Antibody Fv variants against the transcriptional activator AllS

An exposed helical tyrosine, approached by both antibody chains, marks this site on AllS, a helix-turn-helix transcriptional activator from Enterobacteriaceae. Every structure and binding effect described here is computed, not measured.

Target sequence: MHKTTLEQWSLLEKVVEAGSFAKAAELTNRSQSSVSYNLSLLQERIGVALLVAEGRRAVLTPAGGAAAEPR

Starting design: VH: EVQLLESGGGLVQPGGSLRLSCAASGFTFSSYSMSWVRQAPGKGLEWVSSIESDGSSTYYADSVKGRFTISRDNSKNTLYLQMNSLRAEDTAVYYCARVEDIFGLLLLFIDVWGQGTTVTVSS VL: QAVLTQPASLSASPGASASLTCTLRSGFDVGENPIYWYQQKPGSPPQYLLRYGSDYIKQQGSGVPSRFSGSKDASANAGILLISGLQSEDEADYYCMIGDDDRFVFGGGTKLTVL

Computed backbone of the complex, before any changes:
Amino acid sequence: MHKTTLEQWSLLEKVVEAGSFAKAAELTNRSQSSVSYNLSLLQERIGVALLVAEGRRAVLTPAGGAAAEPR
Amino acid sequence: EVQLLESGGGLVQPGGSLRLSCAASGFTFSSYSMSWVRQAPGKGLEWVSSIESDGSSTYYADSVKGRFTISRDNSKNTLYLQMNSLRAEDTAVYYCARVEDIFGLLLLFIDVWGQGTTVTVSS
Amino acid sequence: QAVLTQPASLSASPGASASLTCTLRSGFDVGENPIYWYQQKPGSPPQYLLRYGSDYIKQQGSGVPSRFSGSKDASANAGILLISGLQSEDEADYYCMIGDDDRFVFGGGTKLTVL
Repeated sequence: MHKTTLEQWSLLEKVVEAGSFAKAAELTNRSQSSVSYNLSLLQERIGVALLVAEGRRAVLTPAGGAAAEPR
Repeated sequence: EVQLLESGGGLVQPGGSLRLSCAASGFTFSSYSMSWVRQAPGKGLEWVSSIESDGSSTYYADSVKGRFTISRDNSKNTLYLQMNSLRAEDTAVYYCARVEDIFGLLLLFIDVWGQGTTVTVSS
Repeated sequence: QAVLTQPASLSASPGASASLTCTLRSGFDVGENPIYWYQQKPGSPPQYLLRYGSDYIKQQGSGVPSRFSGSKDASANAGILLISGLQSEDEADYYCMIGDDDRFVFGGGTKLTVL
């Protein structure tokens, strides 16, 4: 199992909670580019976009909204 | 066709000032972050400064911070670099560069380069 | 303590392959950073060649021949540019680059000579 899968979902959750890539980077002690790269790996693995940046804000796509919902 | 054309280079004495311009065409300029990258004679590439697409944030290499100011005029499709307090080590070819965002996730890189304009700082 | 280290020069014969390395300093992890590659011929600006993050996150620049490819050597903490089927026009300077937050960081460049 690829070690980044669990960590990548955790990063998605942090970006959604923080509303920005930069703030999520601060909360996770990562560079902003590392957060962005790991989310790109997650999106590539599942084949659908979950987030996009609008300026500095992180905005959920419809698929990202469904994936981020707690059960 | 995407084009970036720099101008404003020249010979200047130490302590002097120059303003570089970069005319952009062939793309929606206001949708892209932009950068300046320089190359001293016989040396490698050095990132100098970047500006976000709407001009809201600017970033500088430590070697130029406080002396150089990047700006843009989206209504004129033009990027600028104001260079003050120039030093001999600022002698270089200065490239205008377009920054692309991979997947819209702020994973940034330079995808298009201008032809460069030469700045020489010499007594 | 350069962030990215490239050998200053490399020579290879026409038709052979060249493997250009870009080593990240301790504190940077090649697994966490896509590596971007640029070609610069004398008297010309750099051109974007390709990027390699993983087999899932990679991209060939527009018009760049498929004989150019990227990979990573995790044990060496390095990105690799492979140029196969070397041609005389491949003689150039090659730079690697990574993003570091709001900055771009370039390697020192490798001069590739095709004998």

Binder residues carry HC (heavy chain) or LC (light chain), and residues without a prefix belong to the target. Numbering is sequential along each chain, not by an antibody scheme.

In the starting model, that tyrosine, Y37, lies against HC L107, LC P34 and LC I57. CDR-H3 reaches across to F21 and L51, with HC G104 hydrogen bonding backbone to backbone with A53, while LC E32 forms a salt bridge with R30. Each round edits the reference, meaning the best design so far, and is compared with it.

Round 1. LC S54Y enlarges a CDR-L2 serine that only grazes Y37 and L41. The predicted effect is negative, and the starting design remains the reference. No reliable pose emerges, so crowding by the ring is only a possible explanation.

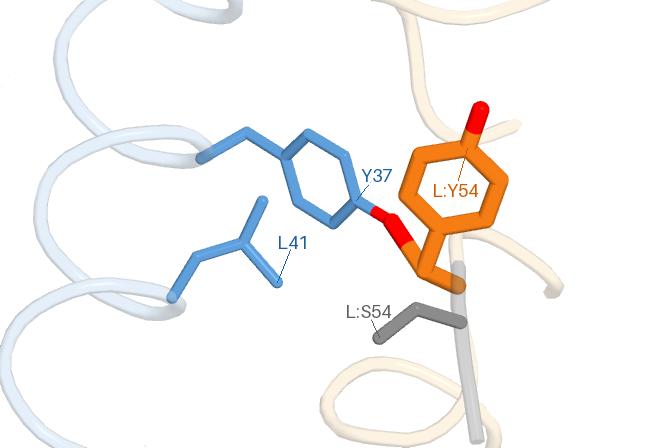
LC S54Y beside Y37 and L41, with the old side chain gray, the new one orange and target residues blue. Dashes in these pictures mark polar contacts in a single prediction; the text counts only contacts that most of the models share.

Round 2. LC I57L moves the branch point of a CDR-L2 side chain that rests against Y37, S40, L41 and E44. Predicted affinity is lower, so isoleucine stays. The variant cannot be placed with confidence, but since both residues are equal in size, shape probably matters on this helix face.

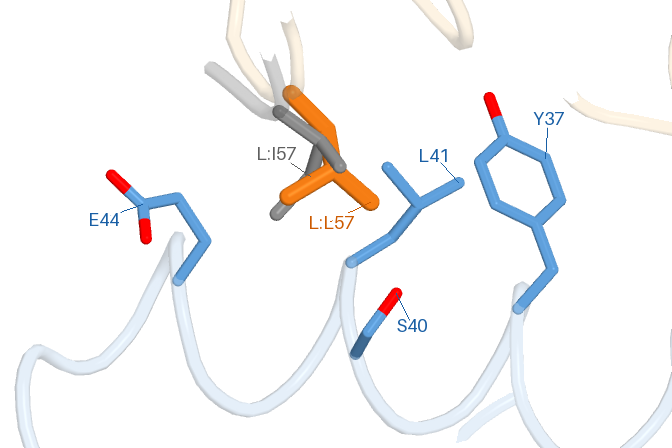
LC I57L with Y37, S40, L41 and E44.

Round 3. HC L106F replaces a CDR-H3 leucine that contacts F21, Q32 and A53 and makes a backbone hydrogen bond to Q32. The edit is predicted to be harmful and is dropped. Its binding geometry is uncertain; a rigid ring may fit poorly where the smaller leucine sits.

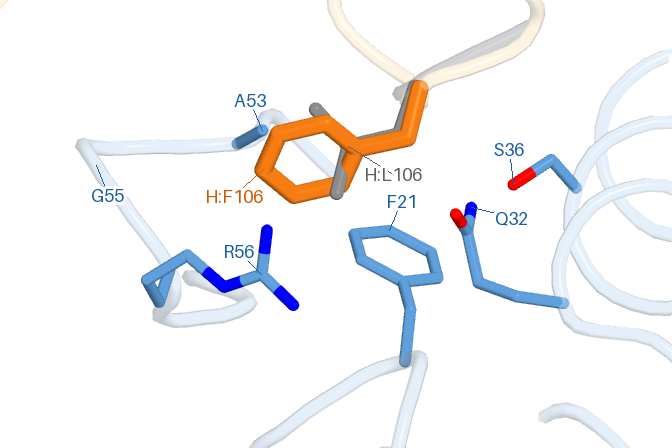
HC L106F among F21, Q32, A53 and R56.

Round 4. LC Y56K puts a positive charge in place of a CDR-L2 tyrosine lying against E44. Predicted affinity is lower, leaving the reference unchanged. Lysine could in principle pair with E44, but no dependable pose shows this. Lost ring packing or repulsion from neighbouring R45 may be responsible.

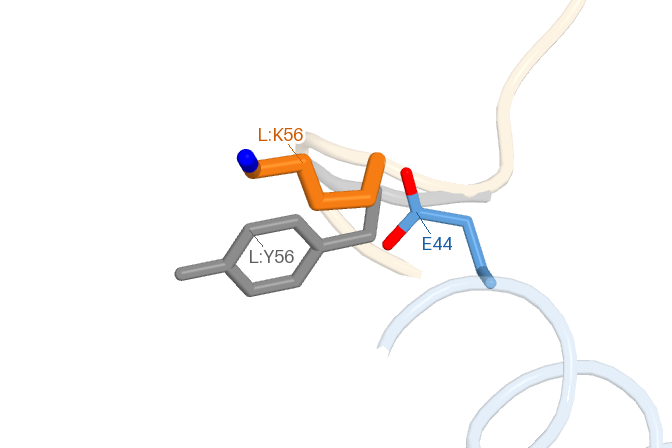
LC Y56K next to E44.

Round 5. HC L105Y alters a CDR-H3 leucine nestled among F21, L39, S40 and L51, with a backbone hydrogen bond to S36. The predicted effect is negative, and leucine is retained. The model settles on no clear arrangement, though this largely nonpolar pocket plausibly lacks room for a phenol.

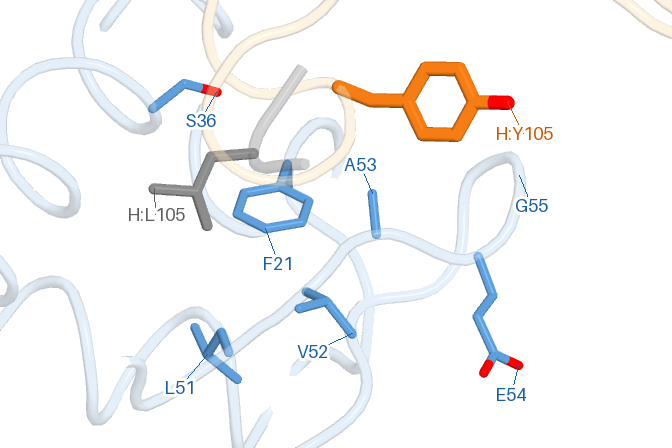
HC L105Y laid onto the reference pose, near F21, S36, L51 and A53.

Round 6. HC E52D, LC Y56E and LC G99Y come together. Beforehand, HC E52 in CDR-H2 forms a salt bridge with R56, LC Y56 leans on E44, and LC G99 in CDR-L3 just brushes S33. Predicted affinity is much higher, and all three edits enter the reference. HC D52 keeps the R56 bridge, LC E56 pairs with R45 while packing and hydrogen bonding with H2, and LC Y99 makes a backbone hydrogen bond to S33. Elsewhere, HC L106 gains contact with R56, HC L107 and LC N33 engage S33, and LC D101 loses its bond to the Q32 backbone. The new charge pair is a plausible contributor, but no edit can be credited alone.

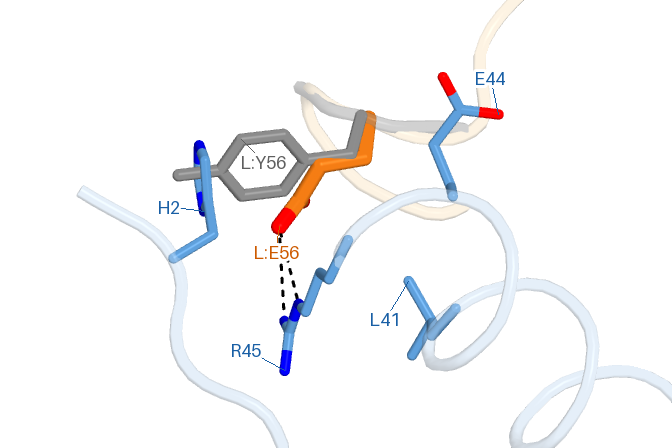
LC Y56E with H2, L41, E44 and R45.

Round 7. LC G31L and LC P34W enlarge CDR-L1 residues that respectively skim and press against Y37, while LC E56S removes the acid engaging H2 and R45. Together they are predicted to be harmful, and none is kept. LC L31 still hardly reaches Y37, LC W34 holds Y37 and adds a hydrogen bond to S40, and LC S56 has no lasting contact. HC L106 loses its Q32 hydrogen bond and R56 packing, and HC L107 leaves S33. Either the missing acid or a shift caused by added bulk could explain the result.

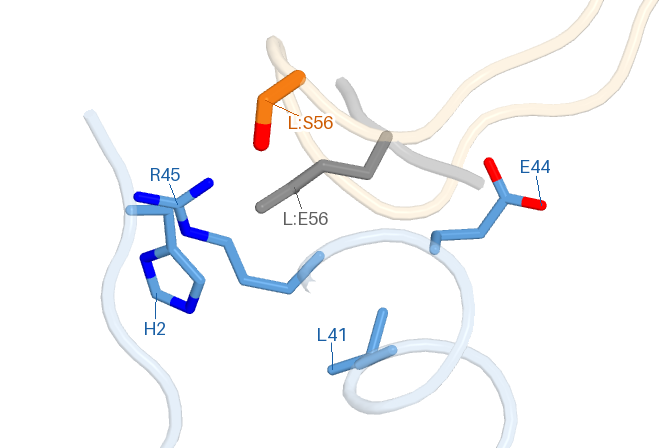
LC E56S with H2, L41, E44 and R45.

Round 8. HC I102S makes a CDR-H3 residue with no consistent target contact small and polar. The predicted effect is positive, and the variant becomes the reference. Serine also stays clear of the target, although LC E56 now packs against R45. The contacts do not readily explain the gain; serine may better suit solvent exposure or the loop's shape.

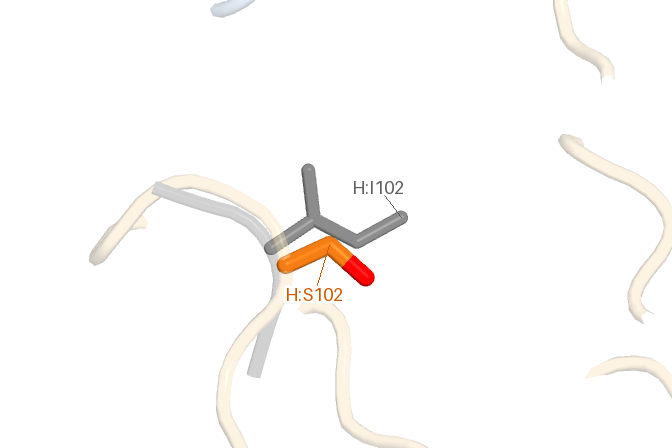
HC I102S, with no target residue close enough to draw.

Round 9. LC P34Y, LC G53M and LC S54W add bulk around Y37, where the proline packs, the glycine makes a backbone hydrogen bond, and the serine lightly touches both Y37 and L41. Predicted affinity is far lower, and the set is discarded. LC Y34 contacts Y37 and hydrogen bonds to S40, LC M53 meets L41 and E44, and LC W54 meets E44 and R45. However, the backbone bond to Y37 disappears, as do the LC N33 bond to S33 and the LC E56 salt bridge and packing with R45. The added packing seems to displace more valuable polar interactions.

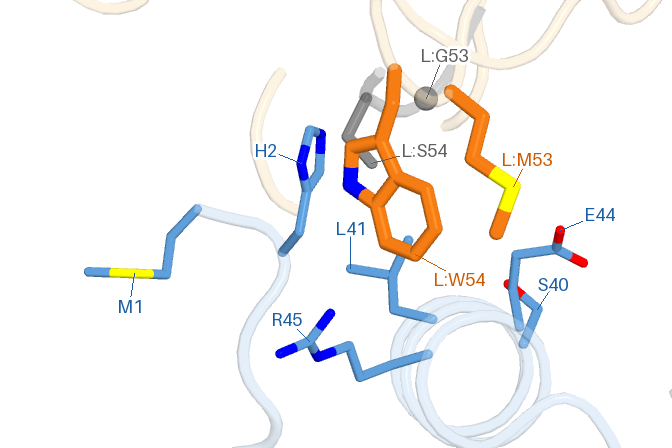
LC S54W and LC G53M near L41, E44 and R45, with the old binder laid onto the new pose.

Round 10. LC E56V exchanges the glutamate that contacts H2 and bridges to R45 for a short nonpolar residue. This is predicted to be harmful, so glutamate remains. Valine lies against E44 instead, which suggests that the acid's reach and charge are useful here.

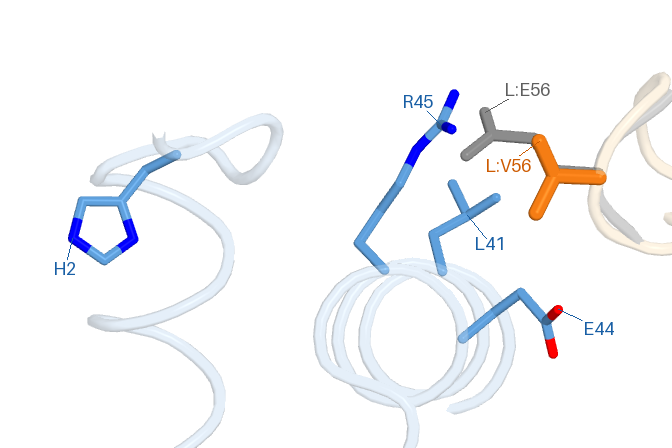
LC E56V with H2, L41, E44 and R45.

Round 11. HC L105Y, LC E56L and LC D100Y change the leucine in the F21 pocket, the partner of H2 and R45, and a CDR-L3 aspartate at the edge of S31 and S33. The predicted effect is strongly negative, and the reference stands. There is no trustworthy pose to inspect. Rounds 5 and 10 cast suspicion on the first two edits, but the individual effects cannot be separated.

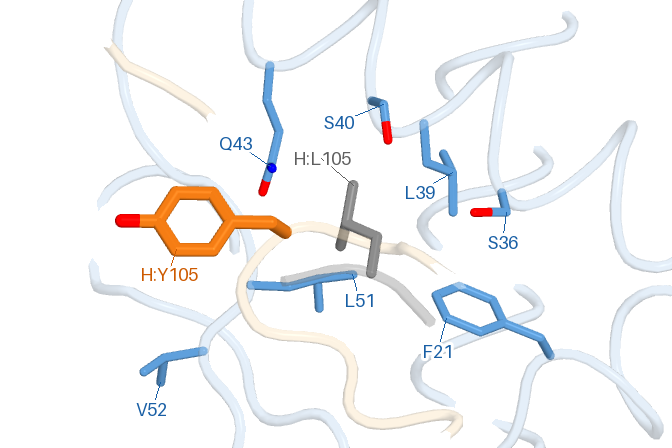
HC L105Y among F21, L39, S40 and L51.

Round 12. LC D100Q swaps that aspartate, in marginal contact with S31 and S33, for a longer neutral amide. The edit is predicted to be harmless but brings no clear benefit, and it is not carried forward. Glutamine hydrogen bonds to S33 while LC N33 stops doing so, probably an even trade.

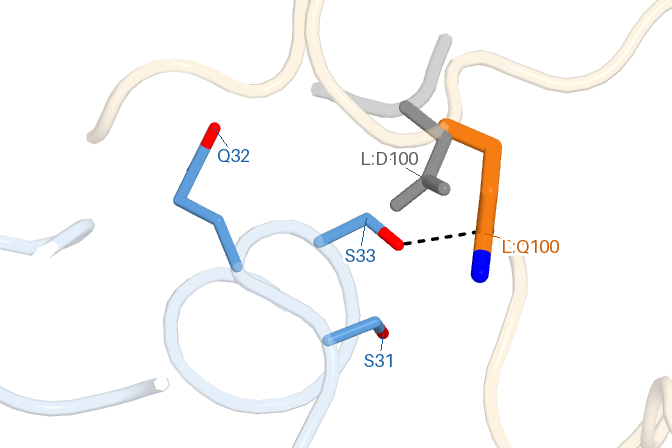
LC D100Q beside S31, Q32 and S33.

Round 13. HC F103Y adds a hydroxyl to the CDR-H3 ring resting on S40. It is predicted to be helpful and joins the reference. Tyrosine keeps the S40 contact without a new hydrogen bond to the target, and LC I57 loses touch with E44. The contacts leave the gain unexplained, though a more polar ring may suit a partly exposed position.

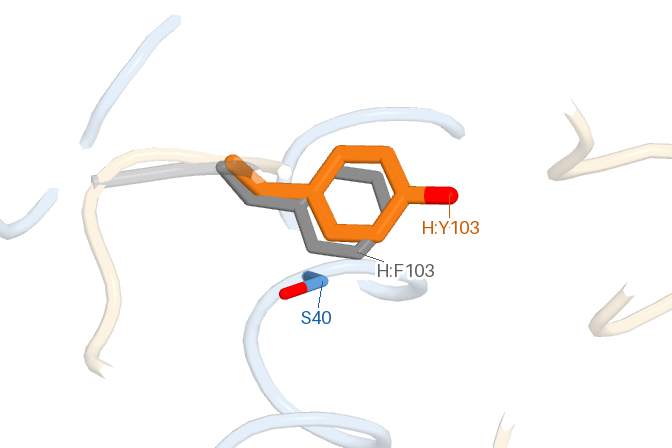
HC F103Y next to S40.

Round 14. HC L105S shrinks the leucine enclosed by F21, L39, S40 and L51. Predicted affinity is much lower, and the edit is rejected. Serine touches only A53, giving up the pocket and the backbone bond to S36. Its neighbours rearrange: HC Y103 packs and hydrogen bonds with E44, HC L106 trades Q32 for S36, and HC L107 loses S33. Since tyrosine also fares poorly, the pocket appears to need both leucine's size and its nonpolar character.

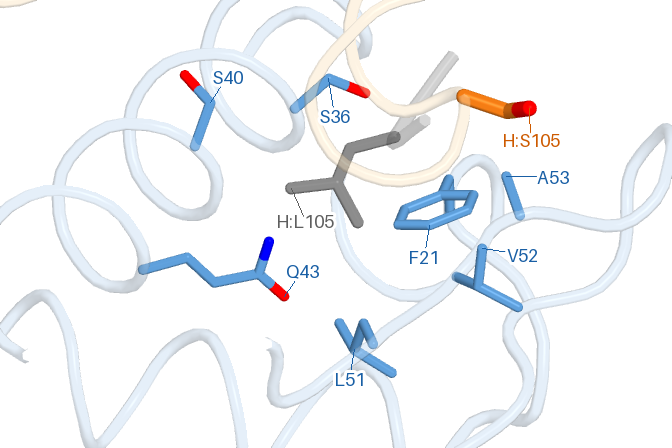
HC L105S among F21, S36, S40, L51 and A53.

Round 15. HC L106G removes the side chain from a residue that now contacts F21, Q32 and R56 and bonds through its backbone to Q32. A large negative effect is predicted, so leucine stays. Glycine only skims S36 and A53, and LC D100 loses a hydrogen bond to S33. Lost packing and a looser loop are likely causes; alongside round 3, this points to a mid-sized aliphatic residue.

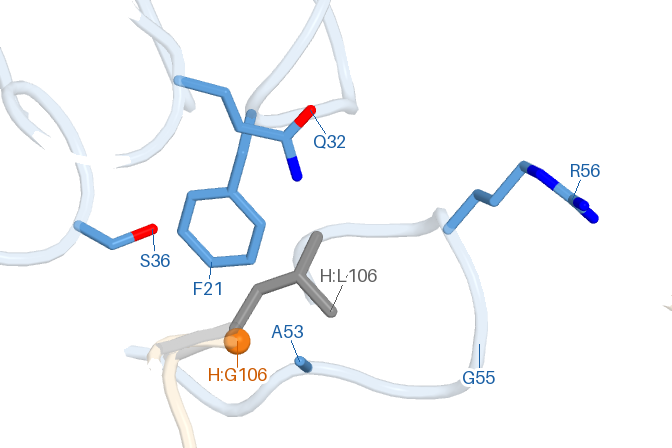
HC L106G among F21, Q32, S36, A53 and R56.

Round 16. HC L107K introduces a charge at the CDR-H3 leucine lying across S33, S36 and Y37. It is predicted to be very harmful and is not adopted. No convincing pose results, but burying an unpaired charge against this uncharged stretch of helix would probably be costly.

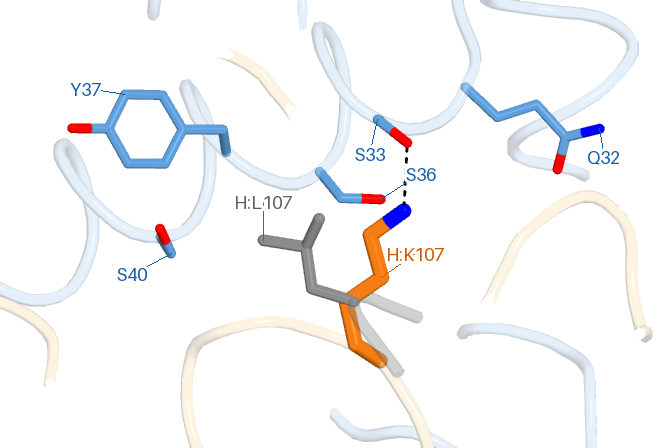
HC L107K with S33, S36, Y37 and S40.

The best design overall is the reference from round 13, carrying HC E52D, HC I102S, HC F103Y, LC Y56E and LC G99Y. Its predicted affinity is much higher than that of the start, and its interface is modelled with confidence.

Final design: VH: EVQLLESGGGLVQPGGSLRLSCAASGFTFSSYSMSWVRQAPGKGLEWVSSIDSDGSSTYYADSVKGRFTISRDNSKNTLYLQMNSLRAEDTAVYYCARVEDSYGLLLLFIDVWGQGTTVTVSS VL: QAVLTQPASLSASPGASASLTCTLRSGFDVGENPIYWYQQKPGSPPQYLLRYGSDEIKQQGSGVPSRFSGSKDASANAGILLISGLQSEDEADYYCMIYDDDRFVFGGGTKLTVL

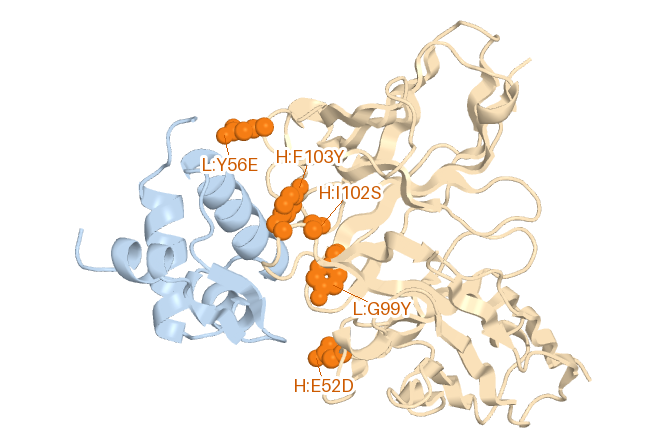
The whole final complex, with the target pale blue, the binder pale orange and side chains that differ from the start as orange spheres.

Against this target, the predictions favor an aliphatic centre bordered by acids. Leucines at HC 105, 106 and 107 cover the F21 and L51 pocket and the helix around Y37, next to the HC G104 backbone bond to A53. Around them, LC E56 pairs with R45, HC D52 and LC D102 with R56, and LC E32 with R30, although only LC E56 among these has its charge removed in a single edit. Isoleucine is preferred to leucine at LC 57, tyrosine to phenylalanine at HC 103, and serine to isoleucine at HC 102, while LC 100 accepts aspartate or glutamine. The predictions argue against aromatic or very small residues at HC 105 and 106, lysine at HC 107, loss of the acid at LC 56, and extra bulk in the LC loops facing Y37 and L41.